Mutating a nanobody against a Rhodoferax DUF4254 protein

The target was a DUF4254 domain-containing protein from Rhodoferax sp. Its site was a mostly helical surface with both hydrophobic and charged side chains.

Target sequence: MQATADDISAFEAAKDCLAYWIDIHNGMIADECGAPMPDIDLLASLRSERSKLARLRAALHISDSAEIARVLGEYGEMLSVWRDQHHPLAA

Starting nanobody (VHH): QVQLVESGGGLVQAGGSLRLSCAASERAFNIFNMGWFRQAPGKEREFVAAISWILGSTDYADSVKGRFTISRDNNKNTISLQMNSLKPEDTAVYYCAASYSLDLSSMLGGDLHWGQGTQVTVSS

Structure prediction before any mutation:
Amino acid sequence: MQATADDISAFEAAKDCLAYWIDIHNGMIADECGAPMPDIDLLASLRSERSKLARLRAALHISDSAEIARVLGEYGEMLSVWRDQHHPLAA
Amino acid sequence: QVQLVESGGGLVQAGGSLRLSCAASERAFNIFNMGWFRQAPGKEREFVAAISWILGSTDYADSVKGRFTISRDNNKNTISLQMNSLKPEDTAVYYCAASYSLDLSSMLGGDLHWGQGTQVTVSS
């Protein structure tokens, strides 16, 4: 079965959503690295989460419509709410 | 380093109610999930309840479903645990915990940040 335009659009949106979360983690890691006394355990946790997101993004396949929908529904919703509530401290 | 401060513990008779609170430090924006664990003397620390900081979705241990309610207040960086219909088996030190993972399931198996604990004692 060939991918439709809607399938391609959903796949790209899911990958973009995960890229956004990876970028948010890049920012949190950079902020913590720049702190006077960086929290090593926090940095390890943030890097581990970033790696998990990167692996999820890399493993995503256009034919896996259930996983694409899960990513959009879960990570997409979290991203939308997070952006509405956040970016308070660093701007 | 995140600081978690529990309050609201105490002594209560069976059938009674108690409300626990946990305040998170100013670095709470790195925390995506929070919850409660408890540890009775001589037993392992066990999961009680968790809530997604972003979405507000919840998960509960079977032993507390229908009796305990976890909630959040994003304006105050706090979570609460409303404990109703308390039983002597609920007696434990209750710990607030936080996860930097986006997945709520990380509360069950990830590396967590812990508060100091607050004692809850339910007398017969």
């Amino acid at each position: 079965m060939q991918a439709t335009a809607d399938d391609i659009s959903a796949f790209e949106a899911a990958k973009d959503c995960l890229a956004y979360w990876i970028d948010i983690h890049n920012g949190m890691i950079a902020d913590e690295c720049g702190a006077p006394m960086p929290d090593i355990d926090l940095l390890a946790s943030l890097r581990s989460e970033r790696s998990k997101l990167a692996r999820l993004r890399a493993a995503l396949h256009i034919s896996d419509s259930a996983e694409i929908a899960r990513v959009l529904g879960e990570y997409g919703e979290m991203l939308s709410v997070w952006r509405d509530q956040h970016h308070p401290l660093a701007a | 380093q995140v600081q978690l401060v529990e309050s609201g513990g105490g002594l209560v008779q069976a059938g009674g109610s108690l409300r626990l609170s946990c305040a998170a430090s100013e670095r709470a924006f790195n925390i995506f999930n929070m919850g409660w664990f408890r540890q009775a003397p001589g037993k392992e620390r066990e999961f009680v309840a968790a809530i997604s900081w972003i979405l507000g979705s919840t998960d509960y241990a079977d032993s507390v479903k229908g009796r305990f309610t976890i909630s959040r207040d994003n304006n105050k960086n706090t979570i609460s645990l409303q404990m109703n219909s308390l039983k002597p088996e609920d007696t434990a030190v209750y710990y607030c915990a936080a996860s930097y993972s986006l997945d709520l399931s990380s509360m069950l198996g990830g590396d967590l940040h812990w508060g100091q604990g607050t004692q809850v004692t339910v007398s017969s």

All structures and binding outcomes described here were computed, and none was measured. Numbering runs sequentially along each chain and follows no antibody scheme. The nanobody met the site mainly through its three CDR loops. At each step a script mutated the baseline, meaning the best design so far, and mutations were carried forward only if they improved on it. Every mutated position belongs to the nanobody.

Step 1 was L to A at position 102 in CDR3. The leucine sat among target W21, H25, L53, Y75 and M78, with its backbone hydrogen-bonded to target E49. The variant was far inferior by the score. It could not be placed reliably on the target, probably because alanine's methyl group left a largely hydrophobic pocket unfilled.

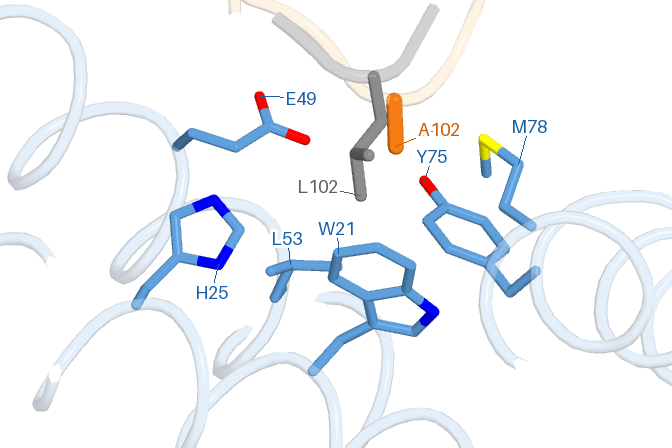
L to A at position 102 with target W21, H25, E49, L53, Y75 and M78, showing the old side chain in gray, the new in orange and target residues in blue. Here and below, any dashes link polar atoms that lie close in one sampled model; the description keeps to bonds found in a majority of the models.

Step 2 combined N to P at position 30 in CDR1 with L to I at position 55 in CDR2. The asparagine touched target L42, and the leucine lay against target E77, M78 and V81. The pair was predicted to be tolerated, without gain. Proline kept the L42 contact, isoleucine lost V81, and nanobody S101 lost its hydrogen bond to target K52, which suggested some slack in those interactions.

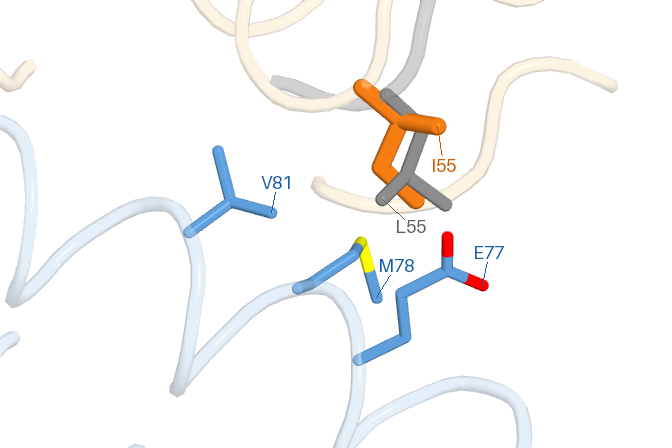
L to I at position 55, beside target E77, M78 and V81.

Step 3 was R to E at position 27 in CDR1, where the arginine formed a salt bridge with target E32. This was predicted to be damaging. No dependable binding geometry emerged, but the likely cause was charge reversal, with one carboxylate now facing another.

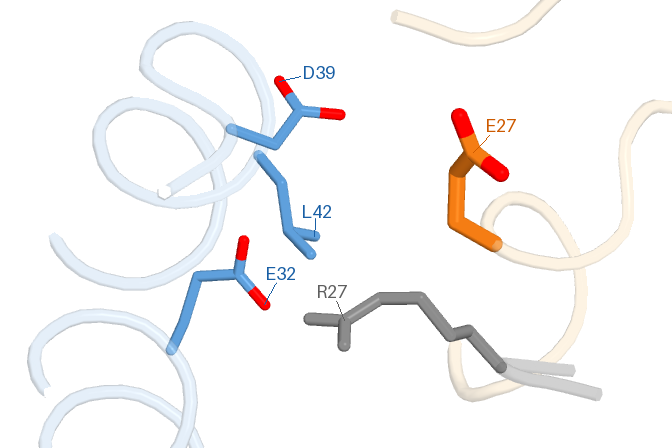
R to E at position 27, near target E32, D39 and L42.

Step 4 changed N to M at position 30, which rested on target L42. By the score, it was about level with the baseline. Methionine reached target M28 and L46 as well as L42, while nanobody Q1 lost contact with target D39. The wider hydrophobic contact brought no net benefit.

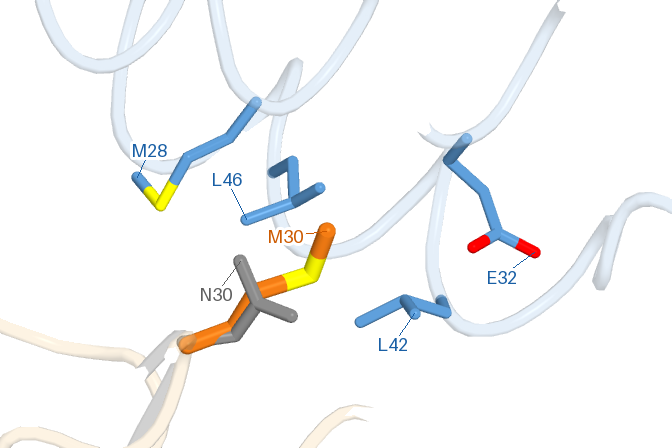
N to M at position 30, with target M28, E32, L42 and L46.

Step 5 made two CDR3 mutations, Y to M at position 100 and S to L at position 101. The tyrosine lay on target L42 and S45, and the serine hydrogen-bonded to target E49 and K52. The result was far inferior by the score, with no trustworthy model of the complex. Leucine's side chain cannot make the serine's hydrogen bonds, a plausible cause, although the two effects could not be separated.

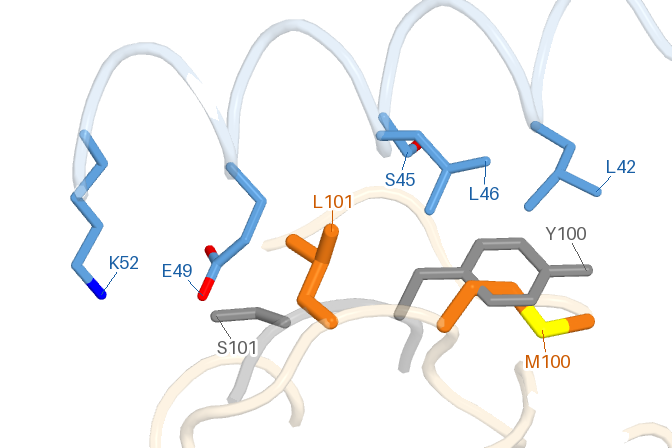
Y to M at position 100 and S to L at position 101, with target L42, S45, L46, E49 and K52.

Step 6 was F to S at position 29 in CDR1, where the ring only grazed target M28 and H86. The mutation was predicted to be tolerated, and the baseline stood. Serine made no lasting contact, so the ring had apparently contributed little.

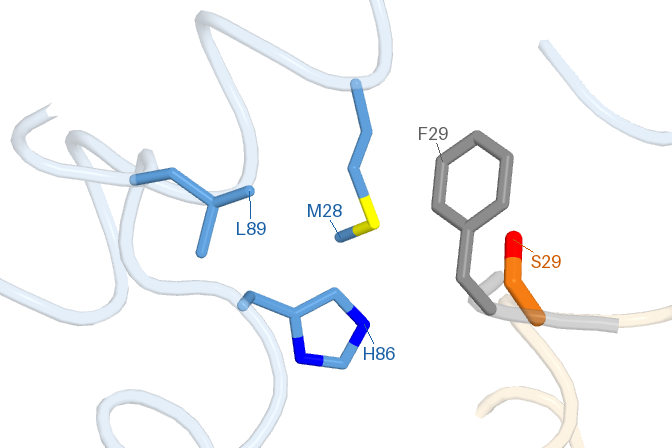
F to S at position 29, near target M28, H86 and L89.

Step 7 changed S to N at position 101, the hydrogen-bonding partner of target E49 and K52. It came out inferior by the score. Asparagine still bonded to E49 and pressed against it, but the K52 bond disappeared, as did the bridge from nanobody R27 to target E32. The larger amide may have fitted poorly where a hydroxyl sufficed.

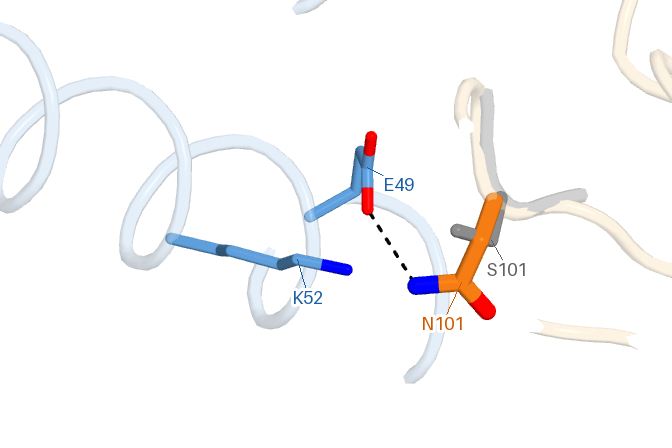
S to N at position 101, facing target E49 and K52.

Step 8 paired F to R at position 29 with I to L at position 54 in CDR2. The phenylalanine skimmed target M28 and H86, while the isoleucine nestled against target W21, M78, V81 and W82. The pair was predicted to be advantageous and became the new baseline. Arginine found no steady partner, and leucine touched the same residues as isoleucine. Leucine's shape may have suited that hydrophobic patch, or arginine's charge the acidic target, but the contacts did not settle which mutation helped.

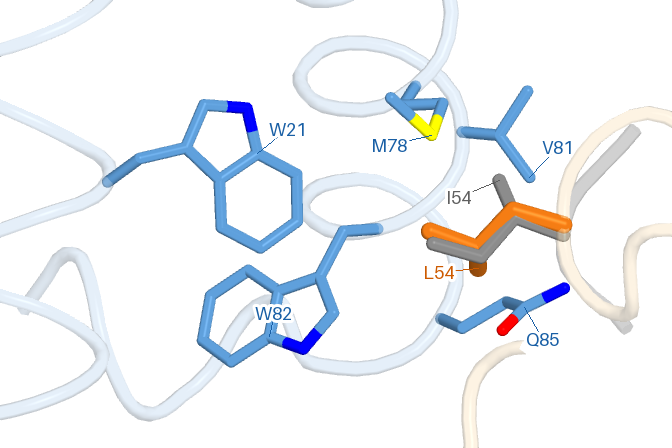
I to L at position 54, with target W21, M78, V81, W82 and Q85.

Step 9, on the baseline carrying R29 and L54, was Y to L at position 100 plus L to F at position 102. The tyrosine touched target L42 and S45, and the leucine filled the pocket around target W21 and Y75. Together they were predicted to be severely damaging. The binding mode became uncertain, perhaps because the ring crowded the pocket, though this step alone could not assign blame.

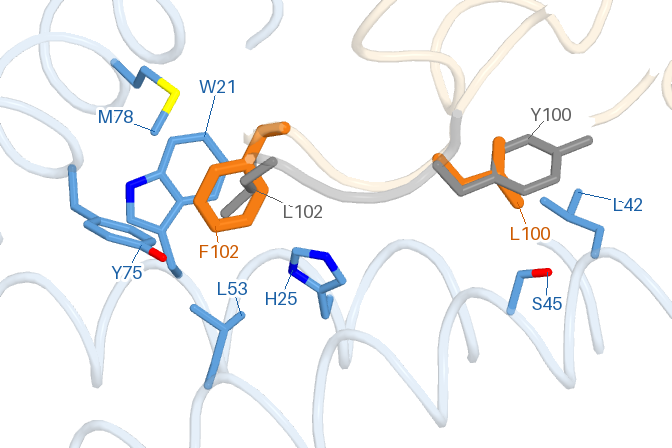
Y to L at position 100 and L to F at position 102, with target W21, H25, L42, S45, L53, Y75 and M78.

Step 10 was Y to F at position 100, removing the hydroxyl from the ring that lay on target L42 and S45. The score was essentially unchanged, so tyrosine stayed. Phenylalanine kept those contacts, implying that the hydroxyl was dispensable. Elsewhere, nanobody V2 gained a backbone hydrogen bond to target D39 and nanobody H113 met target D41, to no evident advantage.

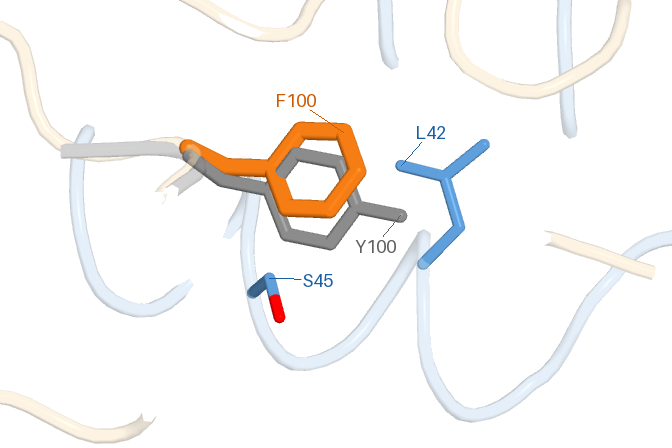
Y to F at position 100, beside target L42 and S45.

Step 11 joined L to F at position 55 with L to Q at position 102. In this baseline the first leucine touched target E77 and M78, and the second occupied the target's W21 pocket. The design was far inferior by the score and gave no convincing complex. Burying a polar amide among hydrophobic residues was probably costly, but the bulkier residue at 55 may also have contributed.

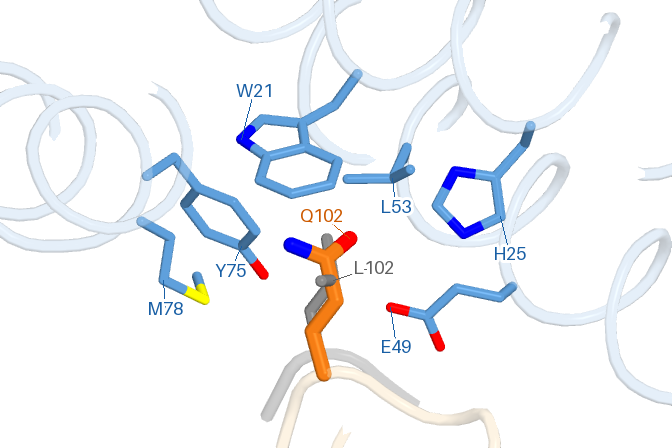
L to Q at position 102, among target W21, H25, E49, L53, Y75 and M78.

Step 12 was N to S at position 30 with L to F at position 102. The asparagine now contacted target M28 and L42, while the leucine sat in its usual pocket. This was predicted to be highly damaging, and the new contacts could not be read with confidence. Since position 30 had accepted proline and methionine, suspicion fell on the phenylalanine.

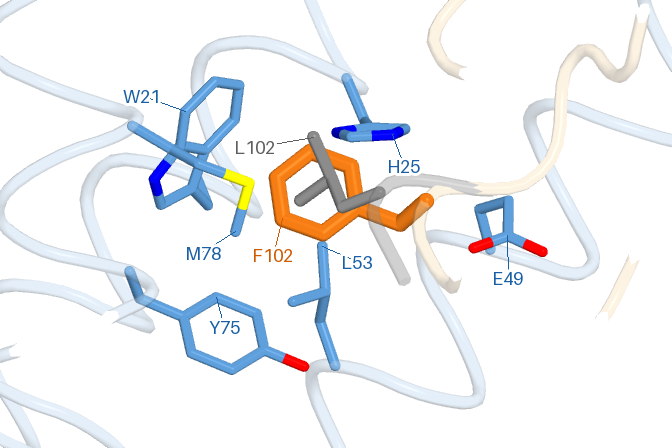
L to F at position 102, with target W21, H25, E49, L53, Y75 and M78.

Step 13 applied S to N at position 101 to the current baseline, where serine still bonded to target E49 and K52. Once again it was inferior by the score. Asparagine held on to E49 and lost K52, but this time the nanobody's R27 salt bridge survived, pointing to a local problem of fit.

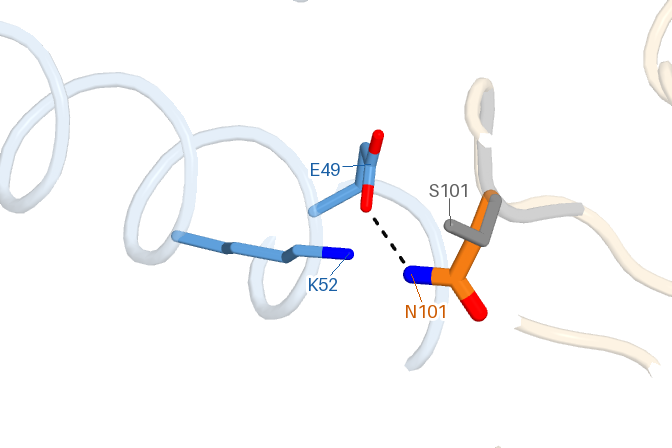
S to N at position 101, beside target E49 and K52.

Step 14 changed L to W at position 55, next to target E77 and M78. The mutation was predicted to be very damaging, and the nanobody had no well-defined placement. Given that isoleucine had been tolerated, the indole was probably too large to lie against this helix.

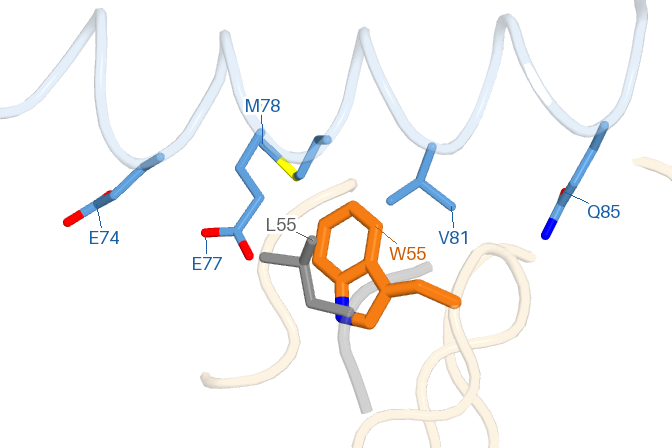
L to W at position 55, with target E74, E77, M78, V81 and Q85.

Step 15 was D to E at position 103 in CDR3. The aspartate formed a salt bridge with target K52 and a hydrogen bond with Y75, close to the like charge of target E74. The change was predicted to be tolerated and was not kept. Glutamate bridged to target R70 instead, bonded to and leaned on Y75, and remained near E74. One salt bridge seemingly stood in for the other.

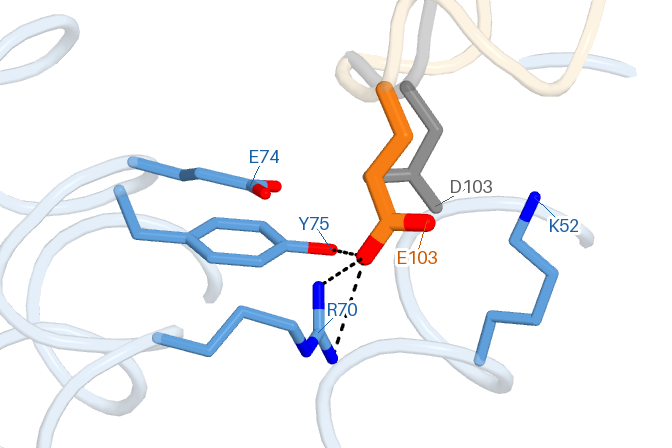
D to E at position 103, with target K52, R70, E74 and Y75.

Step 16 was L to F at position 102 alone, replacing the leucine enclosed by target W21, H25, L53, Y75 and M78. It was far inferior by the score, with no reliable docked structure. This mutation was therefore enough to account for steps 9 and 12. Phenylalanine is hydrophobic too, so size or shape was the likely problem.

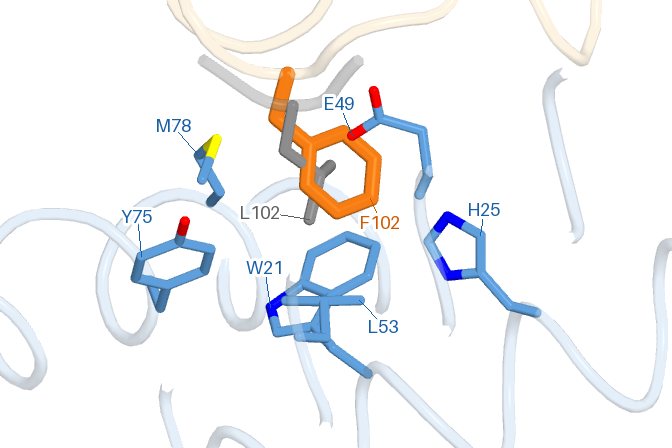
L to F at position 102, among target W21, H25, E49, L53, Y75 and M78.

Step 17 changed F to V at position 32 in CDR1, where the ring rested against target W21 and M28. This was predicted to be damaging. Valine made no consistent contact with the target, presumably being too short to reach that hydrophobic surface.

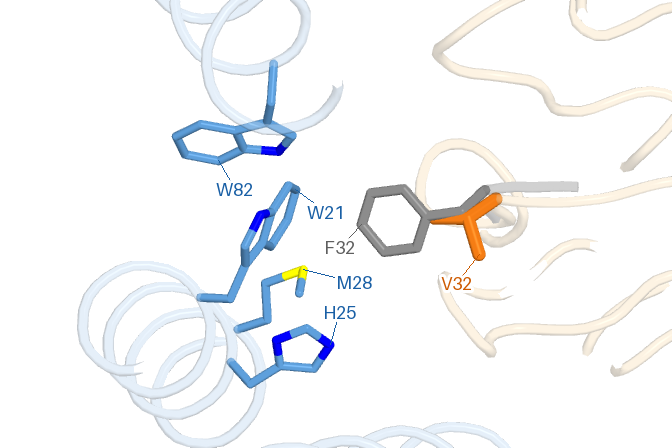
F to V at position 32, near target W21, H25, M28 and W82.

Step 18 was Y to I at position 100, replacing the ring on target L42 and S45. It was superior by the score and became the baseline. Isoleucine lay against target S45, L46 and E49, while the hydrogen bonds from nanobody S101 to target K52 and from the nanobody L102 backbone to target E49 were lost. The compact, branched side chain may have seated well enough on the helix to outweigh them.

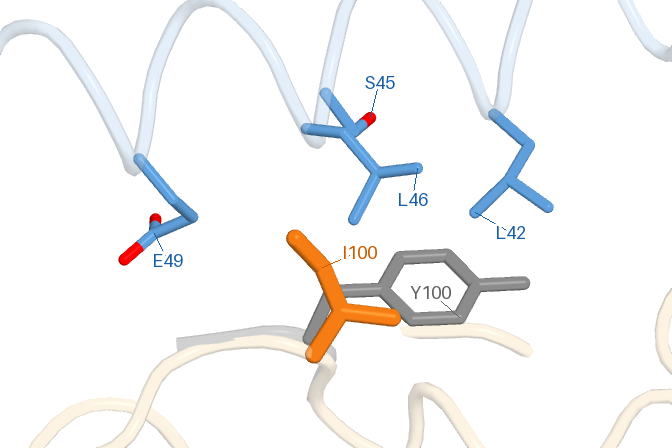
Y to I at position 100, with target L42, S45, L46 and E49.

The best design thus carried F to R at position 29, I to L at position 54 and Y to I at position 100. It was far superior to the start by the score, and its interface was predicted with confidence.

Final sequence: QVQLVESGGGLVQAGGSLRLSCAASERARNIFNMGWFRQAPGKEREFVAAISWLLGSTDYADSVKGRFTISRDNNKNTISLQMNSLKPEDTAVYYCAASISLDLSSMLGGDLHWGQGTQVTVSS

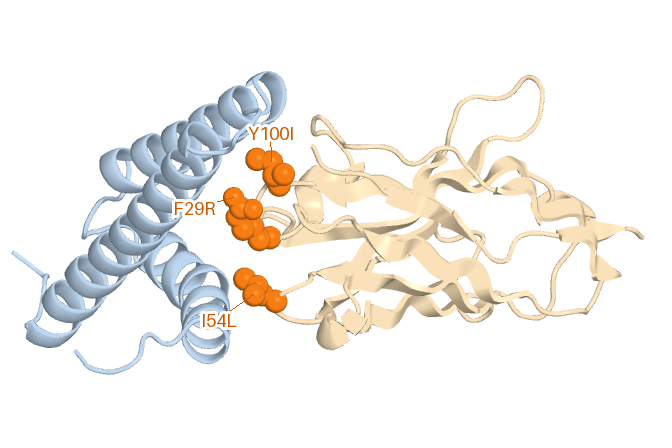
The whole final complex, with the target in pale blue, the nanobody in pale orange and the side chains that differ from the start as orange spheres.

Against this target, the predictions favored closely fitted hydrophobic side chains. Chief among them was leucine at nanobody position 102, in the pocket formed by target W21, H25, L53, Y75 and M78. Around it, they favored phenylalanine at 32 against target W21 and M28, a leucine-sized residue at 55, and isoleucine over an aromatic ring at 100. Leucine at 54 covered target W21, M78, V81 and W82, although its benefit was seen only together with arginine at 29.

Among polar residues, the predictions favored arginine at 27 opposite target E32, a small serine at 101 bonded to target E49, and either acidic residue at 103 bonded to target Y75. Bonds to target K52 appeared dispensable, since the best design lacked them, and positions 29 and 30 accepted varied side chains. The changes to avoid were shrinking or enlarging 102, probably also making it polar, placing tryptophan at 55, shortening 32, enlarging 101 and reversing the charge at 27.